# Designing a nanobody against a PqqD family protein

The target was a PqqD family protein from a Methanophagales archaeon.

Target sequence: MAEVINKKGELAKNQDGTVVLVNEKEQAFQADEPIIAIWQMCDGTRTKEDISTIVIEQTSMTTEDAEKLVSDIIGKLKEVELVT

Starting nanobody, numbered sequentially along the chain: QVQLQESGGGLVQPGGSLRLSCAASGFSLRFATFGWFRQAPGKEREFVAASNWSGRRTNYADSVKGRFTISTDNAKNTVYLQMNSLNSGDTAVYYCAALPGLLGDAGTEENYLYWGQGTQVTVSS

Predicted complex (target, then binder):
């Protein structure tokens, strides 16, 4: 019923200090702070709506802006197999 | 390319006040937890204070509650630590640190990805 989101892959830090997310196919993707933050919230207990609530609280974004951001990022993470 | 740069440290008399600043570049504080830690000579580094962007969640070490205030200037991507009623036990190098999102406990230094170089605060008469 609830569509909880489960992250896959791992976070890695390159020698130059850049942070990447690496999927289970060992493909690396550069990720900025909102992508990393949302990916880490996908712990198998949170729906997209739960994640949006946290984003609103932490960033003071409007509900509309937070929902758009979270939906876009989760869509991209699904595309590159960093969430299920 | 991520940098956290502290400033505002110095020598202050007991009972005095200082405000530390931490300017972030290459890293947005908006989606982060950020904090202050300190290390006195011969001691382990210890947690001082942490906050999120909105300021709705803040944490303070017991030793600084009521005397220190963490805040931000969102337009400048900068974190502040206002330190009042300073005493000799506050003498330390103060470090700014940041981690993205909900990763771990804000009081646990091992959870922080990015660290500044530190600024010295010395409280002496």
């Amino acid at each position: 019923m609830a569509e909880v989101i489960n992250k896959k892959g791992e976070l890695a830090k390159n020698q130059d200090g850049t942070v990447v997310l690496v999927n289970e196919k060992e493909q690396a993707f550069q990720a900025d702070e909102p992508i990393i933050a949302i990916w880490q919230m996908c712990d198998g207990t949170r729906t997209k709506e739960d994640i949006s609530t946290i984003v609103i609280e932490q960033t003071s974004m409007t509900t509309e802006d937070a929902e758009k951001l979270v939906s876009d990022i989760i869509g991209k993470l699904k595309e590159v197999e960093l969430v299920t | 390319q991520v940098q956290l740069q502290e400033s505002g440290g110095g020598l202050v008399q007991p009972g005095g006040s200082l405000r530390l600043s931490c300017a972030a570049s290459g890293f947005s504080l908006r989606f982060a937890t950020f904090g202050w830690f300190r290390q006195a000579p011969g001691k382990e580094r210890e947690f001082v204070a942490a906050s999120n962007w909105s300021g709705r969640r803040t944490n303070y070490a017991d030793s600084v509650k009521g005397r220190f205030t963490i805040s931000t200037d969102n337009a400048k991507n900068t974190v502040y630590l206002q330190m009042n009623s300073l005493n000799s036990g506050d003498t330390a190098v103060y470090y700014c640190a940041a981690l993205p999102g909900l990763l771990g406990d804000a009081g646990t230094e091992e959870n922080y990805l990015y660290w500044g170089q530190g600024t010295q605060v010395t409280v002496s008469s």

None of these binders was made or tested, and all structures and binding effects are computed predictions.

## Round 1: R56H+P100G+Y114N

The R56H+P100G+Y114N variant was predicted to bind far more weakly than the starting design, the current lead. In the binder's CDR3 loop, Pro100 had rested against target Ile36 and Tyr114 had grazed Lys13, Gly17 and Val19, while Arg56 in CDR2 had brushed Glu57. Glycine may have loosened CDR3, but the variant gave no reliable pose, and the mutations' effects could not be separated.

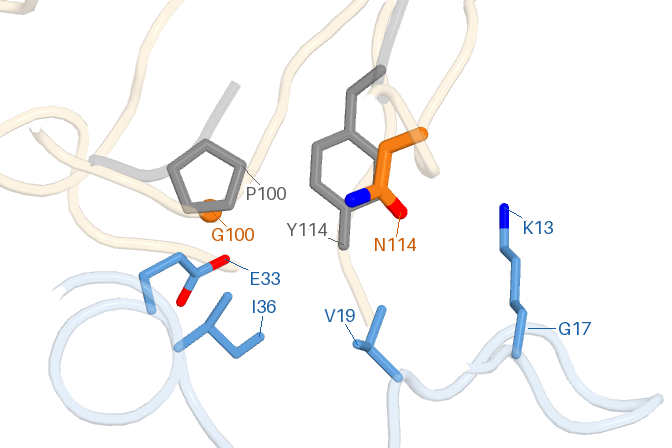
P100G and Y114N near target Lys13, Val19 and Ile36, with old side chains gray, new ones orange and target residues blue. The close-ups each come from a single predicted structure, whose polar contacts are dashed; the discussion ignores those that don't recur across predictions.

## Round 2: S28Y+F31R+L113F

For S28Y+F31R+L113F, predicted binding was much lower. Binder Phe31 in CDR1 had nestled among target Glu33, Pro34, Thr59, Met61 and Leu69, a largely nonpolar site likely to suit charged arginine poorly. However, Ser28 near target Glu33 and Leu113 beside Lys13 also grew bulkier, and no dependable pose emerged to distinguish these causes.

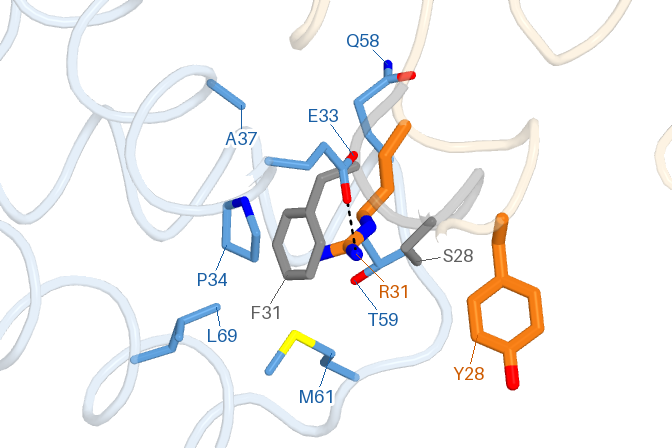
F31R and S28Y beside target Glu33, Pro34, Thr59, Met61 and Leu69.

## Round 3: F27V+R30Y+Y114D

One would expect F27V+R30Y+Y114D to bind far more weakly than the current lead. In CDR1, Phe27 had leaned on target Glu33, and Arg30 had lain against Thr59 and hydrogen-bonded to its backbone. Both were replaced along with the Tyr114 ring, and the variant could not be placed with confidence.

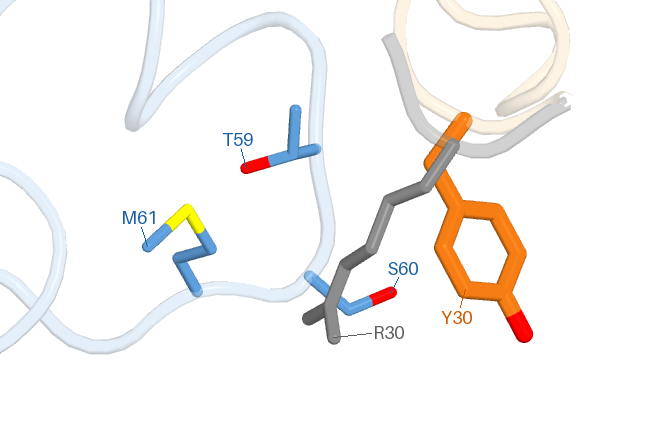
R30Y beside target Thr59, Ser60 and Met61.

## Round 4: P100H

The predicted effect of P100H on affinity was detrimental. Binder Pro100 had offered a compact, nonpolar ring to Ile36 on a target helix. Histidine is larger, more polar and less restrictive of the backbone, any of which might have mattered, but its pose was too uncertain to tell.

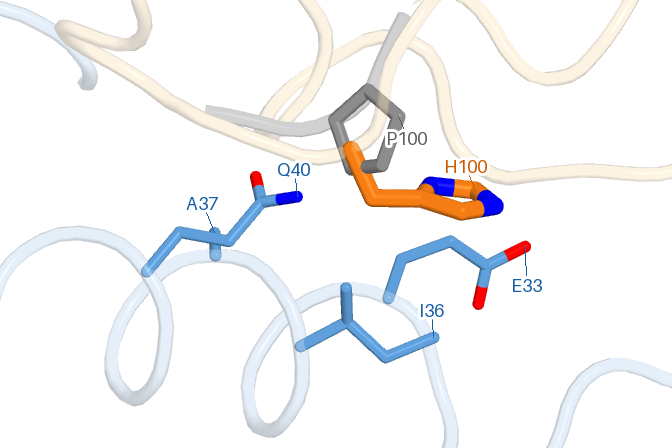
P100H near target Glu33, Ile36, Ala37 and Gln40.

## Round 5: R30Y

The R30Y variant's predicted affinity decreased sharply, so this mutation from round 3 was damaging on its own. No trustworthy pose was found. A rigid tyrosine probably could not follow the flexible arginine along target Thr59 or reproduce its hydrogen bond.

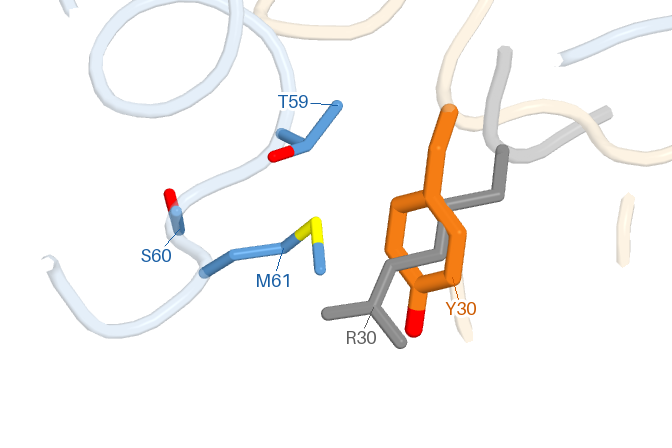
R30Y alongside target Thr59, Ser60 and Met61.

## Round 6: S28T+N52T+G107V

In the S28T+N52T+G107V variant, the modelled bond with the target was far stronger, and it became the current lead. Where binder Ser28 had only skimmed target Glu33, Thr28 made a backbone hydrogen bond to it and sat against Pro34. In CDR2, Thr52 turned asparagine's glancing contact with target Gln58 into a hydrogen bond. Position 107 in CDR3 had no lasting contact either way.

Binder Phe31 also gained target Ala37 and Val55, while Trp53 left Thr59 and Ser54 rearranged its hydrogen bonds. Threonine's branched shape may have steadied both loops, although no single mutation could be credited.

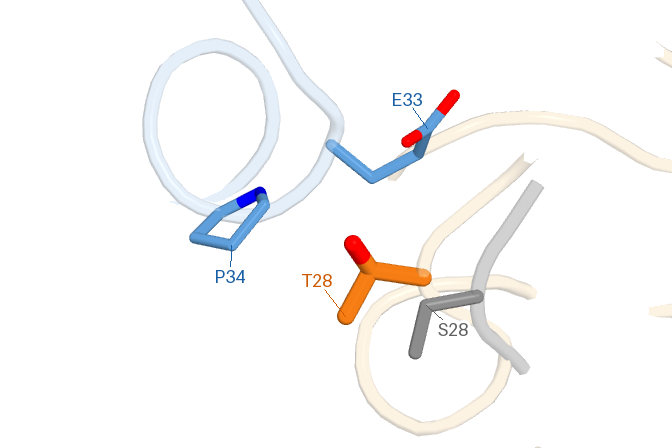
S28T beside target Glu33 and Pro34.

## Round 7: L113D

For L113D, predicted binding was far lower than in the current lead. Binder Leu113 had covered Leu11 and Val19 on the target's strands, with a backbone hydrogen bond to Lys13. Aspartate traded these for a salt bridge to Lys13, and binder Tyr114 lost a hydrogen bond to Glu33. The charge pair apparently could not make up for the losses.

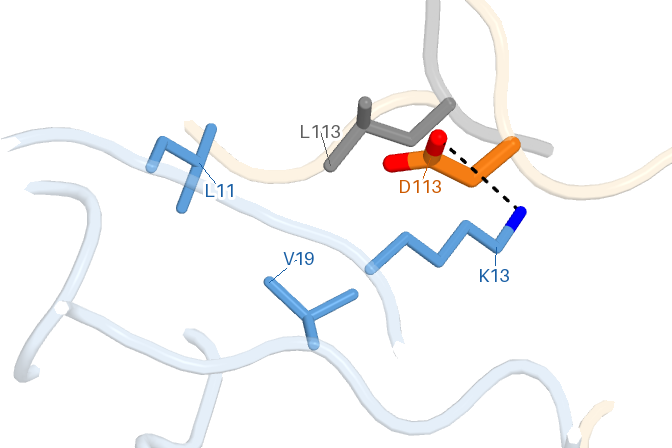
L113D near target Leu11, Lys13 and Val19.

## Round 8: F27R+P100Y+L102S

One would expect F27R+P100Y+L102S to bind more weakly than the current lead. Arg27 only grazed the target around Glu33, where phenylalanine had sat firmly. Tyr100 hydrogen-bonded to Glu33 and extended proline's footprint to Ala37 and Gln40, while Ser102 met Ile54 in place of leucine's partners, Met41 and Gln58. The binder shifted and Thr28 lost its hold, so the new contacts may have come at the expense of a better overall fit.

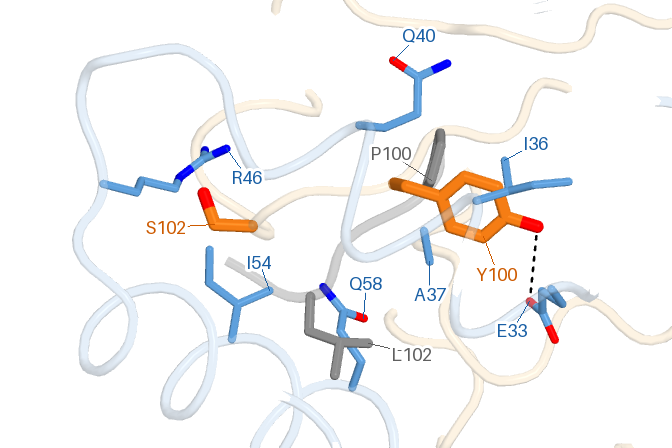
P100Y and L102S near target Glu33, Ile36, Gln40, Ile54 and Gln58, with the old binder overlaid on the new pose.

## Round 9: T28V

T28V was expected to have essentially no effect on affinity, and the current lead kept Thr28. Valine has threonine's shape without its hydroxyl, and it preserved the backbone hydrogen bond to target Glu33 and the contact with Pro34. Shape therefore seemed more important than the hydroxyl. Binder Tyr114 lost its bond to Glu33 at no evident cost.

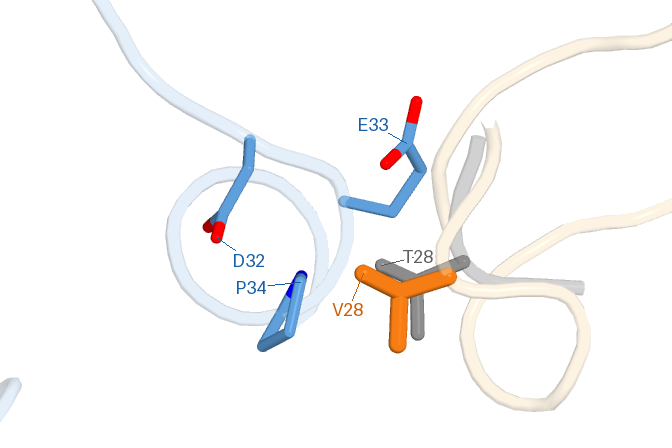
T28V beside target Asp32, Glu33 and Pro34.

## Round 10: L99R

The L99R variant's predicted affinity increased, making it the current lead. Leu99 in CDR3 had made no sustained target contact, whereas arginine just reached Gln40. A long, polar side chain plausibly suited this helical glutamine, but so faint a contact did not fully explain the gain.

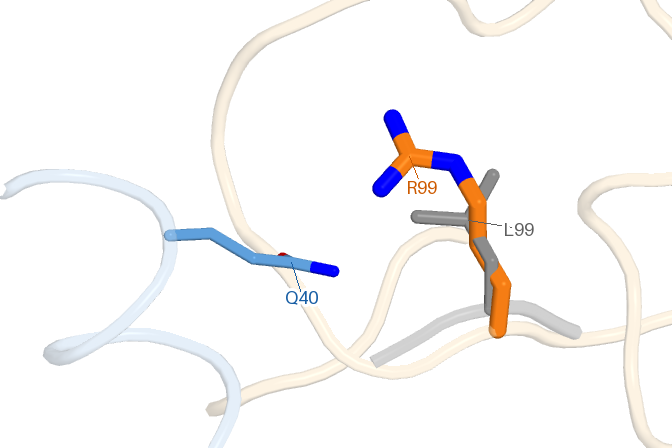
L99R near target Gln40.

## Round 11: F31V

In the F31V variant, the predicted bond with the target was far weaker than in the current lead. Binder Phe31 had spanned target Glu33, Pro34, Ala37, Val55, Thr59, Met61 and Leu69. Valine instead met Met41 and Gln58 in a shifted pose, and binder Thr52 lost its hydrogen bond to Gln58. Hydrophobicity alone seemed insufficient, with the large ring probably needed to seat the binder between the helices.

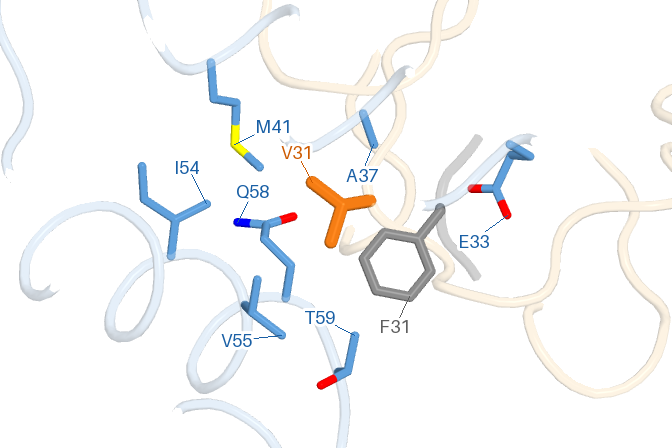
F31V among target Glu33, Ala37, Met41, Val55, Gln58 and Thr59.

## Round 12: A32I

For A32I, computed binding was lower. Ala32 in CDR1 had no persistent target contact, and isoleucine reached Glu33. However, binder Thr52 and Ser54 both lost hydrogen bonds to target Gln58, suggesting that the extra bulk disturbed neighboring CDR2.

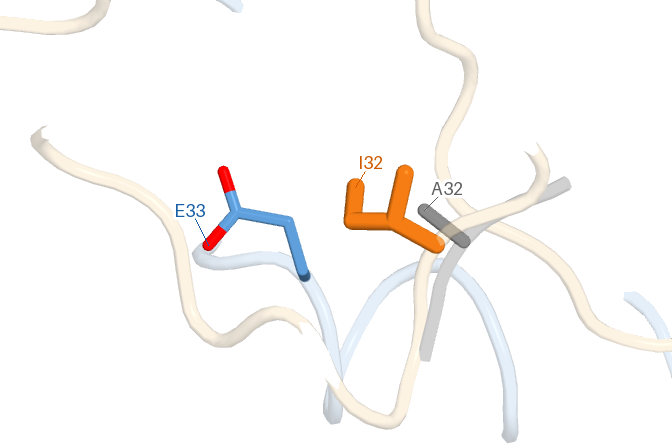
A32I beside target Glu33.

## Round 13: L113D

One would expect L113D, now tried with Arg99 present, to bind far more weakly than the current lead. Aspartate again formed a salt bridge with target Lys13, and this time stayed against Val19. Leucine's backbone hydrogen bond to Lys13 disappeared, as did binder Leu103's contact with Ile54. As in round 7, a charge seemed ill suited to this partly hydrophobic surface.

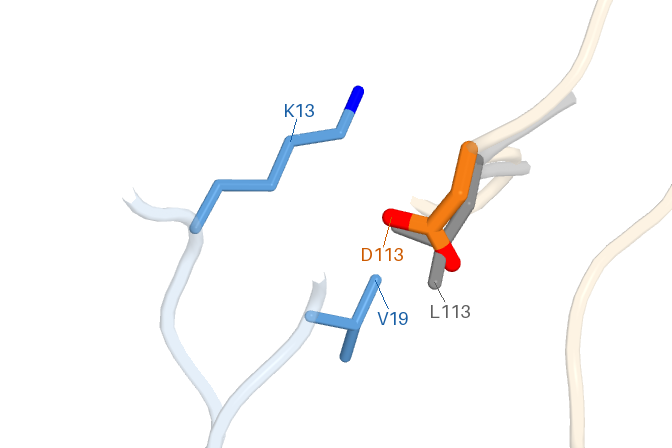
L113D beside target Lys13 and Val19.

## Round 14: Y114E

The predicted effect of Y114E on affinity was strongly detrimental. Binder Tyr114 had hydrogen-bonded to target Glu33, whereas glutamate paired with Lys13, and binder Ser54 lost its bond to Gln58. Since the Glu33 bond had been dispensable in round 9, losing the ring or adding a negative charge near Glu33 was the likelier cause.

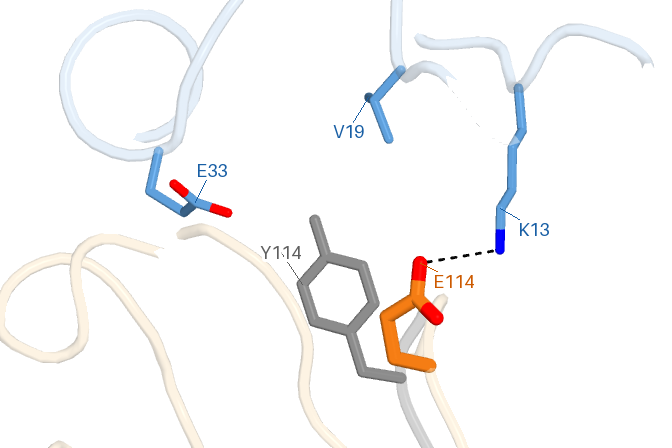
Y114E near target Lys13, Val19 and Glu33.

## Round 15: T28D+R56H+Y114F

The T28D+R56H+Y114F variant's predicted affinity decreased. Asp28 retained threonine's contacts but put a negative charge near target Glu33. His56 hydrogen-bonded to Glu57, whose backbone arginine had engaged, and also touched Gln58. Phe114, lacking the hydroxyl, gave up Glu33 and rested on Val19. Less favorable charges beside both target glutamates may have contributed, but no mutation was isolated.

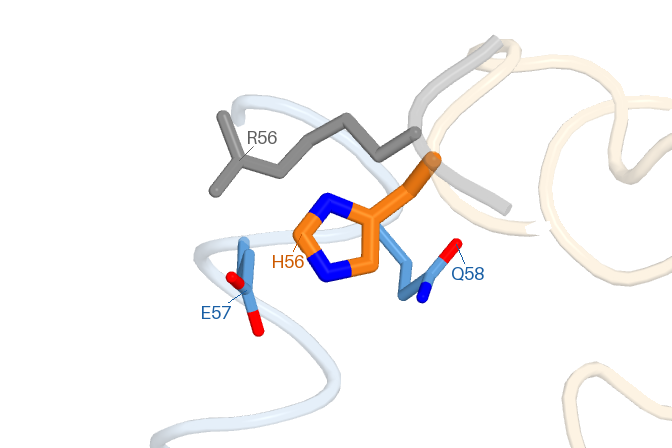
R56H beside target Glu57 and Gln58.

## Round 16: N111E

In the N111E variant, the modelled bond with the target was stronger, and it became the current lead. Neither side chain at this CDR3 position made regular target contact, so the benefit was presumably indirect. Binder Arg57 gained a salt bridge with target Glu57, Thr28 added a hydrogen bond to Glu33, and Thr52 settled against Gln58. Meanwhile, binder Arg30 and Phe31 released Met61, and Phe31 left Ala37.

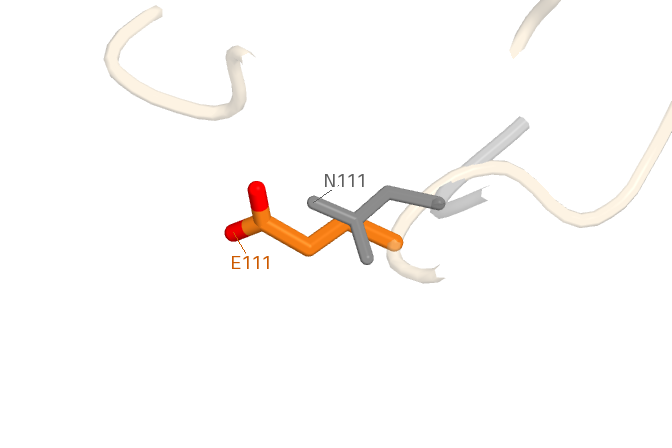
N111E, with no target residue close enough to be drawn.

## Round 17: F27W

For F27W, predicted binding was lower than in the current lead. Tryptophan lay against target Glu33 as phenylalanine had, but binder Tyr114 and the Thr28 backbone lost their hydrogen bonds to that glutamate. The larger ring probably crowded this site.

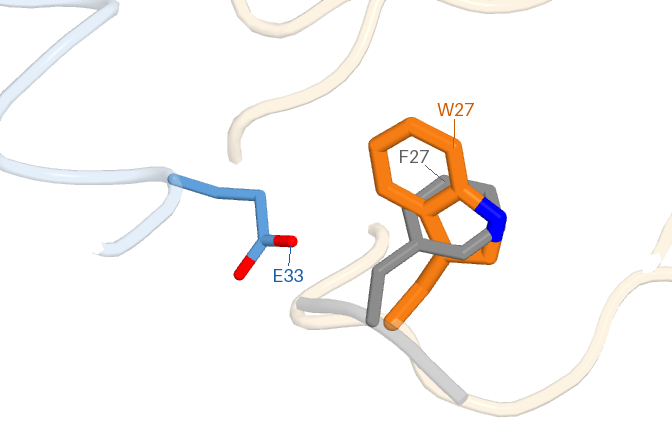
F27W beside target Glu33.

## Round 18: T52Q

One would expect T52Q to bind more weakly than the current lead. Glutamine kept a hydrogen bond to target Gln58 but lost threonine's snug fit against it. Binder Ser54 switched to the Gln58 backbone, Thr28 lost a bond to Glu33, and Arg30 left Thr59, although Phe31 regained Ala37 and Met61. The shorter, branched side chain seemed to position CDR2 better.

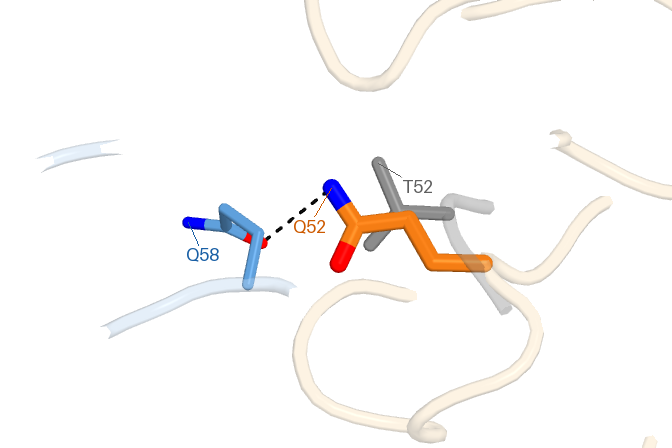
T52Q beside target Gln58.

## What the predictions favor

The best design came from round 16 and carried S28T+N52T+L99R+G107V+N111E. It had a confidently modelled interface and was predicted to bind far more tightly than the starting nanobody.

Final sequence: QVQLQESGGGLVQPGGSLRLSCAASGFTLRFATFGWFRQAPGKEREFVAASTWSGRRTNYADSVKGRFTISTDNAKNTVYLQMNSLNSGDTAVYYCAARPGLLGDAVTEEEYLYWGQGTQVTVSS

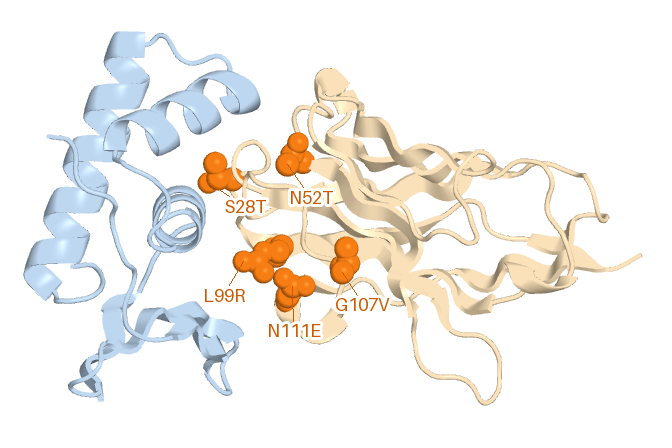
The final complex, with the target pale blue, the binder pale orange and side chains changed from the start as orange spheres.

On the target's helices, the predictions favor a large aromatic at binder position 31, reaching Pro34, Val55, Thr59 and Leu69, with Arg30 alongside Thr59. Around target Glu33 and Ile36, they favor Phe27, a small branched residue at 28, and Pro100, with position 32 kept small. Binder Leu102 and Leu103 supplied further nonpolar contact near target Val55 and Met41, though neither was varied alone.

The polar target residues Glu57 and Gln58 were met by compact hydrogen-bonding side chains, Thr52 and Ser54, and by binder Arg56 and Arg57. Arginine is also favored at 99, where it finally hydrogen-bonded to target Gln40, as is glutamate at 111, away from the interface. At the target's strands, the predictions favor hydrophobic Leu113 over Leu11 and Val19, with neighboring Tyr114 reaching Glu33.

They argue against shrinking Phe31, putting tyrosine at 30, enlarging positions 27, 32, 52 or 100, or placing an acid at 113 or 114. Every salt bridge made to target Lys13 came with a large predicted loss, so a new contact is best judged alongside what it displaces.